Substitutions in an antibody Fv against SdhE

The target is the FAD assembly factor SdhE from Alphaproteobacteria: MDPRRKRLLFRANHMGMQETDLLLGGFANAFMADMSETLVDQFEALLKEGDNDLLNWITGKQEPPAALDNDLMKRLRAFKDNNLKP

The starting Fv, with each chain numbered sequentially: VH: QVQLVQSGAEVKKPGASVKVSCKASGYTFTFQVIHWVRQAPGQGLEWMGYIILSTGRTKYNEKFKGKATMTSDTSASTAYMELSSLRSDDTAVYYCARTEDIWLPGLDYWGQGTTVTVSS VL: DIVMTQSPSTLSASVGDRVTITCKASQSISDFLAWYQQKPGKAPKLLISDASTLQSGVPSRFSGSGSGTEFTLTISSLQPDDFATYFCQQNLNYPLTFGQGTKLEIK

Structure prediction before any mutation:
């Protein structure tokens, strides 16, 4: 795995909130190595956002900005529904 | 236009190995994920795994780990799947198919299939 | 693994009929479902992605609907070219899994 993806993987696991670490870190642990550069770019853009905003978008409590309402967001929501929560 | 061309039919005895190829052509340079799908006679479709053509990274269906080995030759735009220790229940048509990424909308281009027959 | 169950296994119909085929997932897959058509001796052909998005070049008599656990493929007016086997497939999680297929036969 290249240095960029390793850095993003580290950031995703150290977002600061337990919920976002589990969601973004878990997603990155599962998929970062196999994603295209397009998906990695989209993931990096999400990591620049605040934890509360990310959580609200991923859980559906708020709509994401149009620029972040992409294939990656759709997959991250599916990851939350399928892999987190009793 | 993207085409996936597979190697020809194979007849093998139990215990042998077979290597099936899948050449991608007619495309501009893009990231491609090559999936392998098998179909036993009169049966449905089973996903075996994928290989990322440019990097050689793989993901396998657990059912086929140890049976199937996927490799790629990026310079030849070719994916390979080797089946080892063949048994009669490995008789099937083996398809390669592609997606542009690990999550995109479906297997939109398919090879013509390679029939592998295992009989004594 | 997510189990995909299609019904019916075989469907007999006449040209001009409206036909529905159903696909049920063992857990919610949102809209991460594709439909394929396969004719004898041929590779499968992608018809519908994301539960309802028609692939380019697919006749408008084909439609897909559903989300969560239950999905349908509908052919509004069956044509002779539509006699084939149809598969649903989930792409939410690996391993990707297919339904067992529905053979659509001429009555």
């Amino acid at each position: 795995m290249d240095p960029r993806r390793k850095r993003l993987l580290f950031r995703a696991n150290h977002m600061g909130m337990q919920e976002t670490d589990l969601l973004l870190g878990g997603f990155a642990n599962a998929f970062m190595a196999d994603m295209s550069e397009t998906l990695v770019d989209q993931f990096e853009a999400l990591l620049k956002e605040g934890d509360n905003d990310l959580l609200n978008w991923i859980t559906g409590k708020q709509e994401p900005p149009a620029a972040l309402d992409n294939d990656l967001m759709k997959r991250l929501r599916a990851f939350k529904d399928n892999n987190l929560k009793p | 236009q993207v085409q996936l061309v597979q190697s020809g039919a194979e007849v093998k005895k139990p215990g042998a190995s077979v290597k099936v190829s899948c050449k991608a052509s007619g495309y501009t340079f893009t990231f491609q994920v090559i999936h392998w799908v098998r179909q036993a006679p009169g049966q449905g479709l089973e996903w075996m795994g994928y290989i990322i053509l440019s990097t050689g990274r793989t993901k396998y269906n657990e059912k086929f780990k140890g049976k199937a080995t996927m490799t790629s030759d990026t310079s030849a735009s070719t994916a390979y799947m080797e089946l080892s220790s063949l048994r009669s229940d490995d008789t099937a048509v083996y398809y390669c198919a592609r997606t542009e990424d690990i999550w995109l909308p479906g297997l939109d281009y398919w090879g013509q299939g390679t029939t592998v027959t295992v009989s004594s | 693994d997510i189990v995909m169950t299609q019904s019916p296994s075989t469907l007999s119909a006449s040209v001009g009929d409206r036909v529905t085929i159903t696909c049920k997932a063992s857990q919610s897959i949102s809209d991460f479902l594709a439909w394929y058509q396969q004719k004898p001796g041929k590779a499968p052909k992608l018809l519908i992605s994301d539960a309802s998005t028609l692939q380019s070049g697919v006749p408008s008599r084909f439609s897909g609907s559903g989300s969560g656990t239950e999905f349908t493929l509908t052919i509004s007016s069956l044509q002779p070219d539509d006699f084939a086997t149809y598969f649903c497939q989930q792409n939410l999680n690996y391993p990707l899994t297919f339904g067992q297929g529905t053979k659509l036969e001429i009555k």

All structures and effects on binding described here come from a prediction model, with no laboratory measurement behind them.

In the first round, L:Phe32 rests against the target's Lys74, Arg75 and Ala78 (H: and L: mark the binder's heavy and light chains; target residues have no prefix). Would the Fv bind better or worse after L:F32W? Far worse, by prediction. The model cannot settle on a bound arrangement, perhaps because the larger indole does not fit against this helix. The starting design remains the parent sequence, the best so far and the basis for the next substitution.

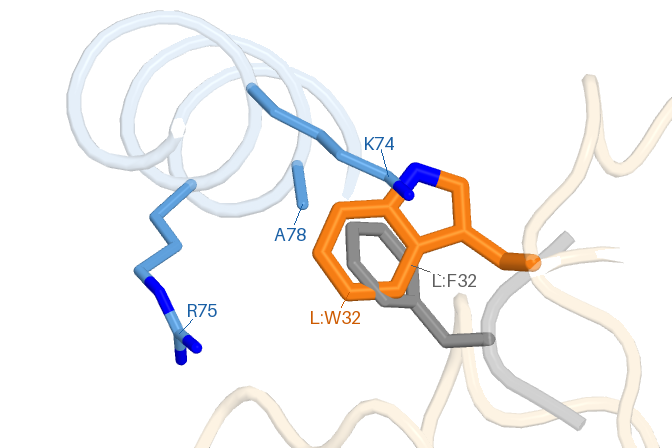
L:F32W beside Lys74, Arg75 and Ala78, with the old side chain gray, the new one orange and target residues blue. Each close-up shows one of several predicted models, with close polar atoms joined by dashes; some don't hold up in repeat predictions, and the text doesn't count them.

H:Phe31, in CDR-H1, lies against the target loop at Met35 and Ser36. Is predicted binding up, down or flat after H:F31Y? Up. Tyrosine keeps both contacts and adds a hydrogen bond to the backbone of Asp34. The hydroxyl probably accounts for the gain, anchoring a ring that already fits. This variant becomes the parent sequence.

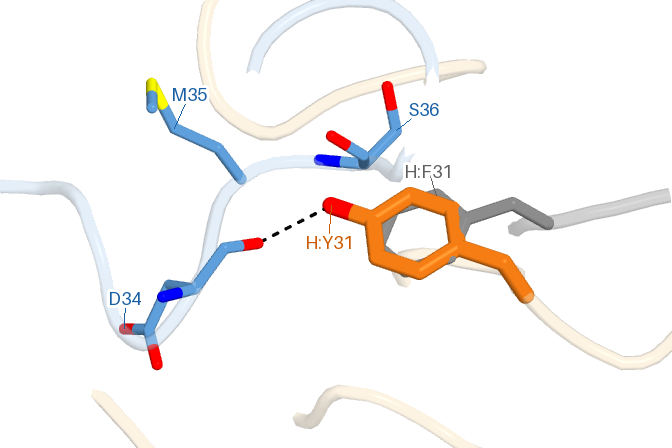
H:F31Y with Asp34, Met35 and Ser36.

H:Tyr31 now engages Asp34 through Ser36, while L:Phe32 covers Lys74, Arg75 and Ala78. Which direction does the modelled affinity move with H:Y31R + L:F32A? Downward. The arginine hydrogen-bonds to the backbones of Ala33 and Met35 but sits near the like charge of Arg5. The alanine only grazes Arg75, and the salt bridge from L:Asp50 to Lys74 disappears, although H:Arg57 and L:Leu92 gain packing. Repulsion and the missing rings could each contribute, and neither substitution is kept.

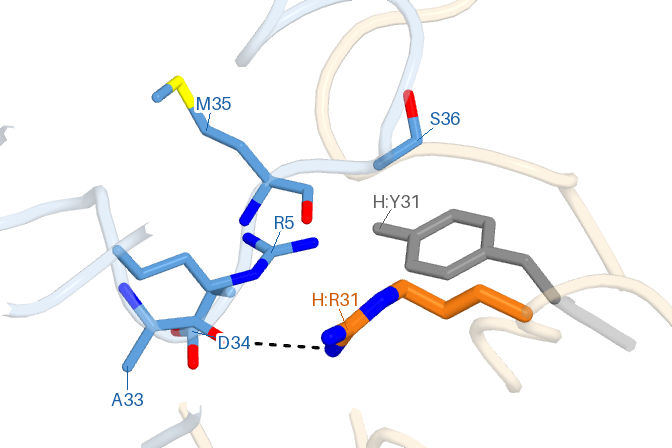
H:Y31R with Arg5 and the stretch from Ala33 to Ser36.

H:Ile52, in CDR-H2, sits against Asp34. Does predicted binding rise after H:I52E? No, it falls steeply, and the parent sequence stands. No reliable complex emerges, plausibly because the new carboxylate would be pressed against the negative charge of Asp34.

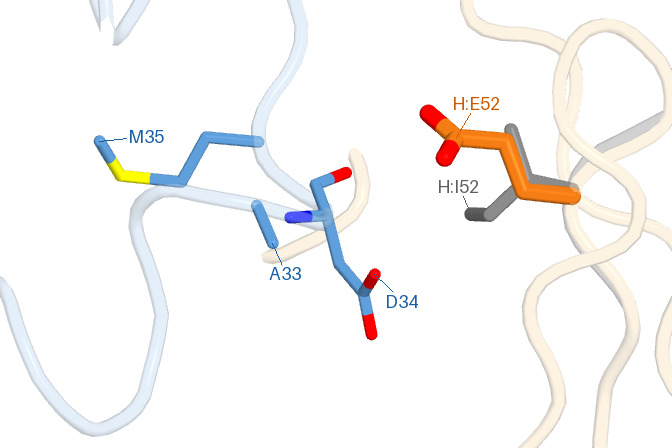
H:I52E laid onto the parent sequence's pose, near Ala33, Asp34 and Met35.

H:Trp103, in CDR-H3, nestles among Phe27, Phe31, Met35, Leu39 and Arg75, whereas L:Ser30, in CDR-L1, has no lasting partner. Would H:W103F + L:S30R leave the Fv binding any differently from the parent sequence? Yes, more strongly, the model predicts. The smaller ring retains all of that packing except Met35, and L:Arg30 reaches across Ala78 to form a salt bridge with Asp81. The new charge pair is an appealing explanation, but its effect cannot be separated from the ring change. Both are carried forward.

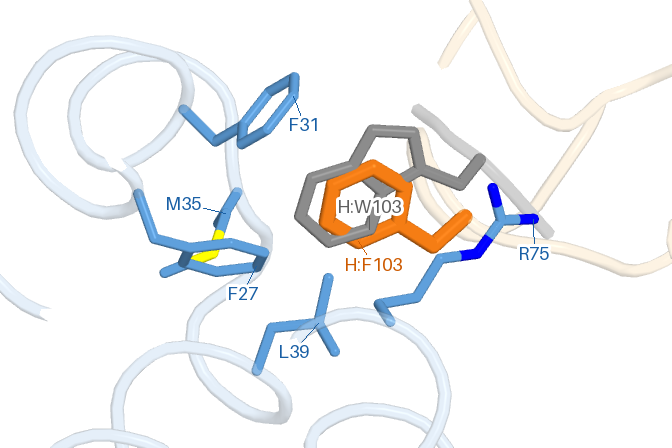
H:W103F among Phe27, Phe31, Met35, Leu39 and Arg75.

H:Arg57, in CDR-H2, leans on Ala33 and forms a salt bridge with Asp34. Is complex formation favoured or disfavoured by H:R57Y? Strongly disfavoured in the prediction, which yields no dependable placement of the Fv. A neutral tyrosine cannot balance the charge of Asp34, which is the likely cost. The arginine stays.

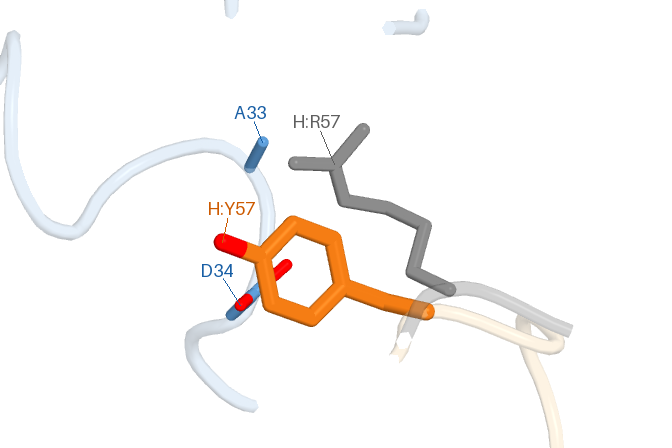
H:R57Y superimposed on the parent sequence's pose, beside Ala33 and Asp34.

H:Ile52 contacts Asp34, and H:Glu100, in CDR-H3, just brushes Ser36. Would the Fv bind better or worse after H:I52R + H:E100Q? Much worse, according to the model, so the pair is dropped. There is no trustworthy structure to inspect. Arginine might seem a natural partner for Asp34, but it could crowd a site already served by H:Arg57, and removing the charge of H:Glu100 may also matter.

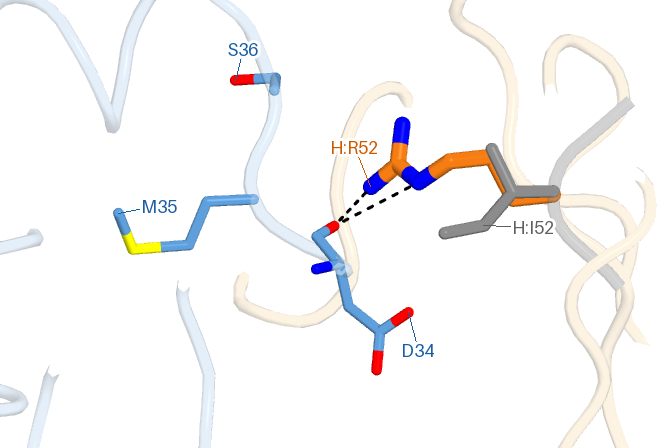
H:I52R near Asp34, Met35 and Ser36.

H:Tyr31 lies along Asp34, Met35 and Ser36, hydrogen-bonding to the backbone there, and H:Ile52 flanks Asp34. Is computed binding up, down or flat after H:Y31G + H:I52M? Down. Methionine still reaches Asp34, but glycine holds nothing, and H:Ile102 loses Met35. New contacts from H:Phe103, L:Gln27 and L:Leu92 do not make up the difference. Losing the tyrosine is the likelier cause, though it is not tested alone, and the parent sequence is unchanged.

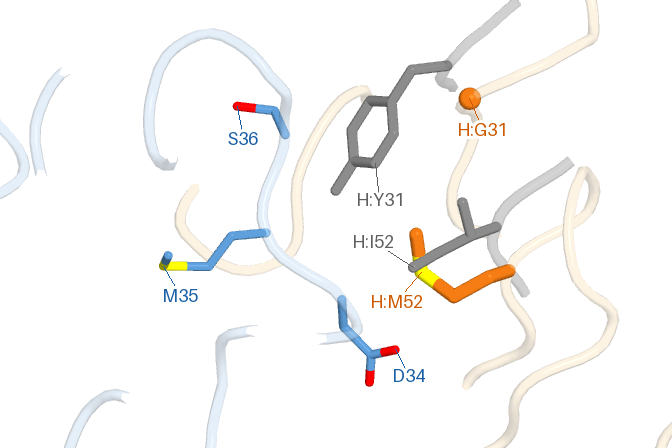
H:Y31G + H:I52M with Asp34, Met35 and Ser36.

H:Ile102, in CDR-H3, fits against the target's Phe31, Asp34 and Met35. Which direction does the predicted affinity move with H:I102F? Nowhere much; it stays about level. Phenylalanine meets the same residues, while H:Phe103 gains Met35 and H:Asp101 loses part of its hold on Ser36. The position seems to accept either hydrophobic side chain, and isoleucine is retained.

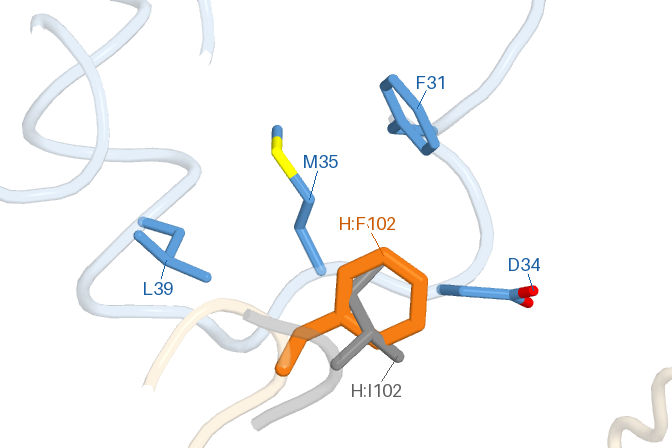
H:I102F with Phe31, Asp34, Met35 and Leu39.

In the same loop, H:Thr99 makes no consistent target contact and H:Leu104 only skims Arg75. Does modelled binding rise after H:T99S + H:L104S? Yes, it rises. The contacts do not explain why: neither serine adds one, and H:Asp101 loses its packing and hydrogen bonds with Ser36. Smaller, polar side chains may let the loop settle more comfortably. Both enter the parent sequence.

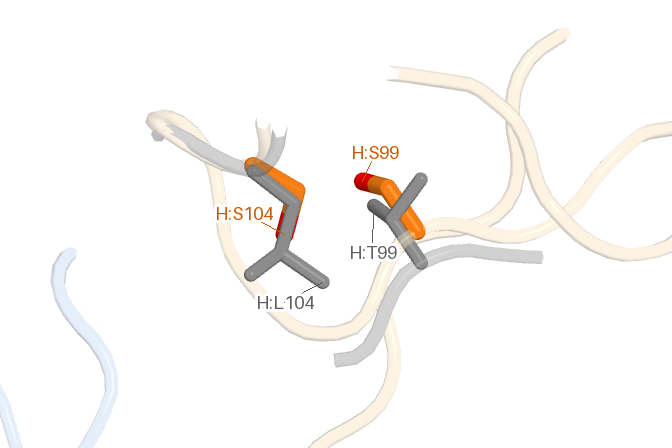
H:T99S + H:L104S, with no target residue near enough to draw.

H:Tyr31 hydrogen-bonds to the Asp34 backbone, and L:Phe32 spans Lys74, Arg75 and Ala78. Would H:Y31F + L:F32Y leave the Fv binding any differently? Yes, far more weakly, by prediction. H:Phe31 keeps Met35 and Ser36 but lets go of Asp34, while L:Tyr32 keeps its packing and adds a hydrogen bond to the Lys74 backbone. Undoing the helpful H:F31Y probably costs something, and the new light-chain hydroxyl may fit poorly despite its bond. Neither substitution is adopted.

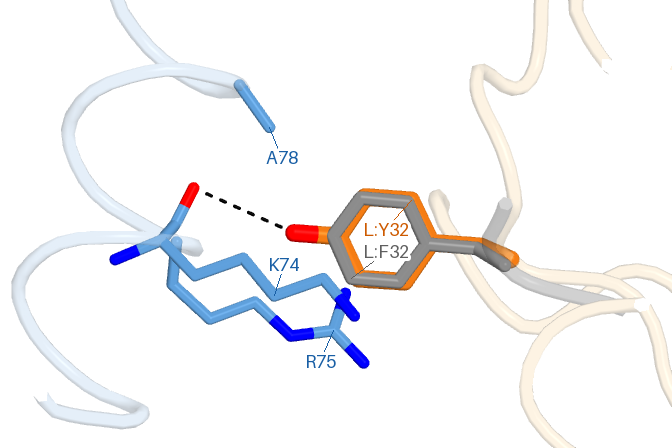
L:F32Y against Lys74, Arg75 and Ala78.

In the current parent sequence, H:Asp101 touches only Leu39. Is complex formation favoured or disfavoured by H:D101T? Heavily disfavoured in the model, which finds no convincing complex. That modest contact hardly explains so large a drop; the aspartate may instead help shape CDR-H3. It stays in place.

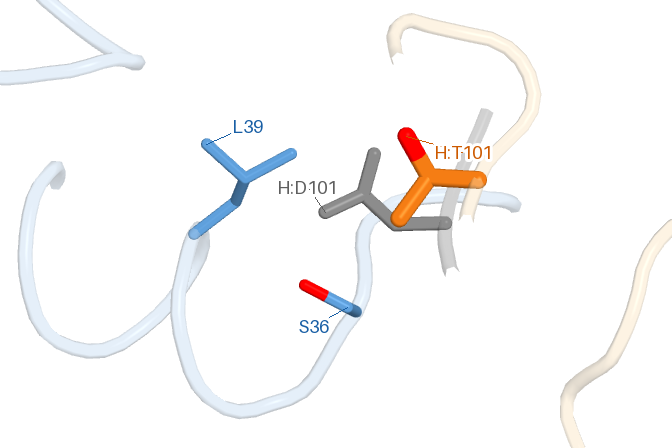
H:D101T near Ser36 and Leu39.

While H:Asp101 meets Leu39, L:Asn91 in CDR-L3 hydrogen-bonds to Arg75 through its own backbone. Would the Fv bind better or worse after H:D101P + L:N91G? Far worse, the prediction suggests, and both are discarded. The bound geometry becomes uncertain. Losing the aspartate fits the previous round, although proline's rigidity or glycine's flexibility could also disturb these loops.

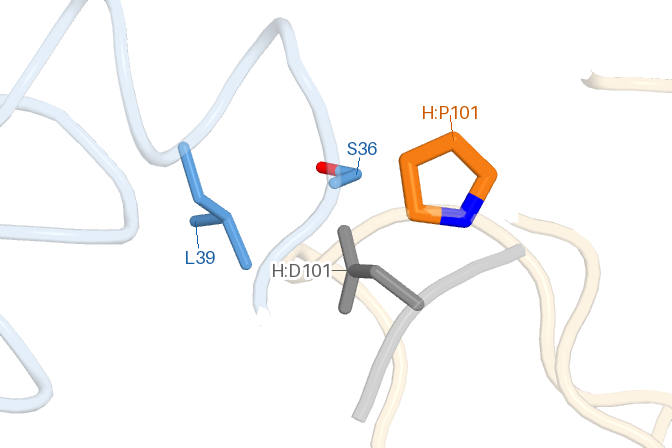
H:D101P laid onto the parent sequence's pose, with Ser36 and Leu39.

L:Asp50, in CDR-L2, forms a salt bridge with Lys74, and L:Asn91 has its backbone bond to Arg75. Is expected binding up, down or flat after L:D50Q + L:N91T? Roughly flat. Glutamine makes only glancing contact with Asp71 and Lys74, while threonine preserves the backbone bond. The bridge may be dispensable because L:Asp31 also pairs with Lys74. The parent sequence carries on unaltered.

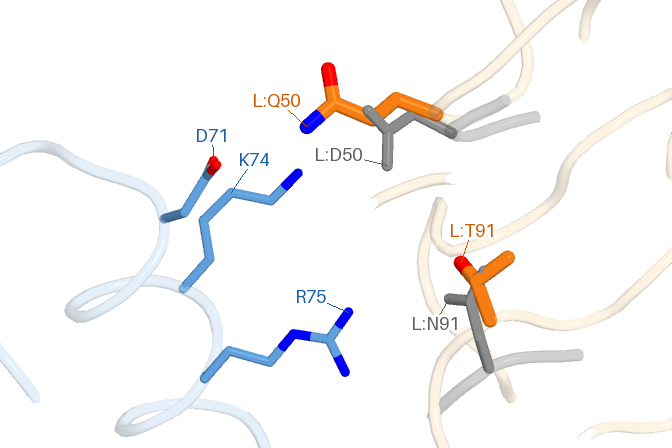
L:D50Q + L:N91T with Asp71, Lys74 and Arg75.

Neither H:Phe29 in CDR-H1 nor H:Pro105 in CDR-H3 regularly touches the target. Which direction does the computed affinity move with H:F29S + H:P105S? It essentially stays put. H:Tyr31 picks up a hydrogen bond to the Ser36 backbone, but both serines remain out of contact, which probably explains the indifference. They are not kept.

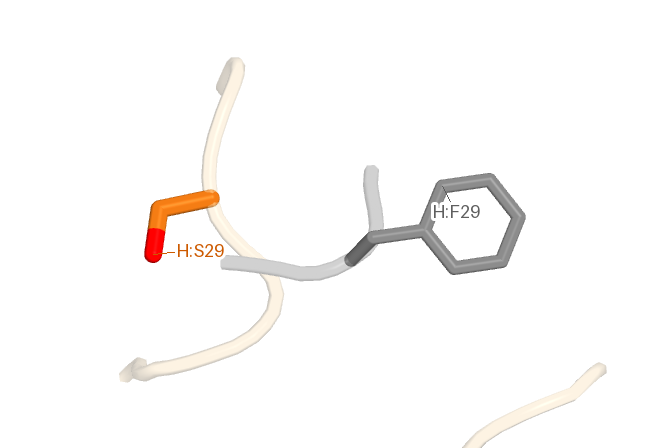
H:F29S, with the old binder laid onto the new pose and no target residue close enough to show.

H:Ser104 lies at the edge of Arg75, and L:Arg30 crosses Ala78 to pair with Asp81. Does predicted binding rise after H:S104D + L:R30N? No, it falls. The new aspartate forms no salt bridge with Arg75, and the shorter, neutral asparagine scarcely reaches Ala78 or Asp81. H:Asp101 regains Ser36 without rescuing the variant. The lost bridge to Asp81 is the likeliest cause, though the substitutions are not tested separately, and neither is retained.

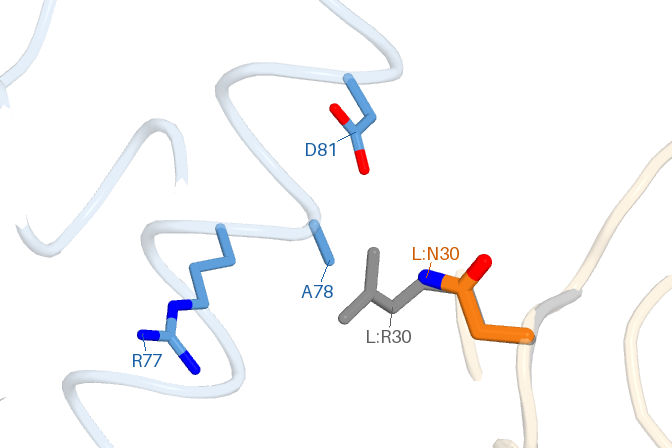
L:R30N near Arg77, Ala78 and Asp81.

The best design overall carries H:F31Y + H:T99S + H:W103F + H:L104S + L:S30R and is predicted to bind far better than the start, with a confidently modelled interface: VH: QVQLVQSGAEVKKPGASVKVSCKASGYTFTYQVIHWVRQAPGQGLEWMGYIILSTGRTKYNEKFKGKATMTSDTSASTAYMELSSLRSDDTAVYYCARSEDIFSPGLDYWGQGTTVTVSS VL: DIVMTQSPSTLSASVGDRVTITCKASQSIRDFLAWYQQKPGKAPKLLISDASTLQSGVPSRFSGSGSGTEFTLTISSLQPDDFATYFCQQNLNYPLTFGQGTKLEIK

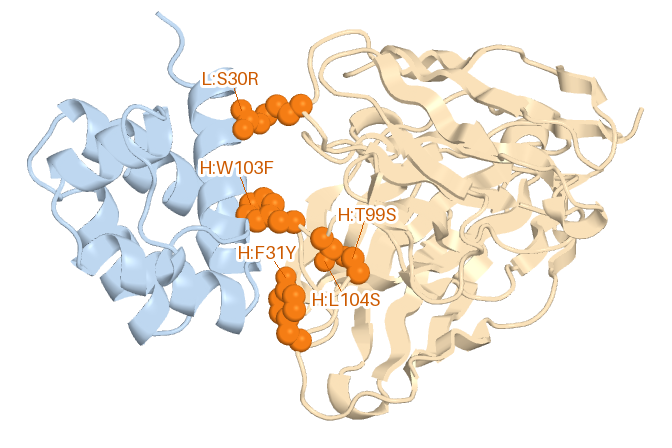
The whole final complex, with the target pale blue, the binder pale orange and side chains that differ from the start as orange spheres.

The predictions favour a binder that grips both the region around Asp34 and the helix from Lys74 to Asp81. Asp34 is best served by a positive charge at H:57, compact nonpolar packing at H:52, and hydrogen-bonding tyrosines at H:31 and H:50. The neighbouring hydrophobic patch takes isoleucine or phenylalanine at H:102 and an aromatic ring at H:103. That loop does best with aspartate at H:101 and, as a pair, serines at H:99 and H:104.

Along the helix, the models favour phenylalanine at L:32, an acidic partner for Lys74, backbone hydrogen bonds to Arg75 and probably arginine at L:30 facing Asp81. They argue against enlarging L:Phe32, placing a charge at H:52, or giving up H:Tyr31, H:Arg57 or H:Asp101.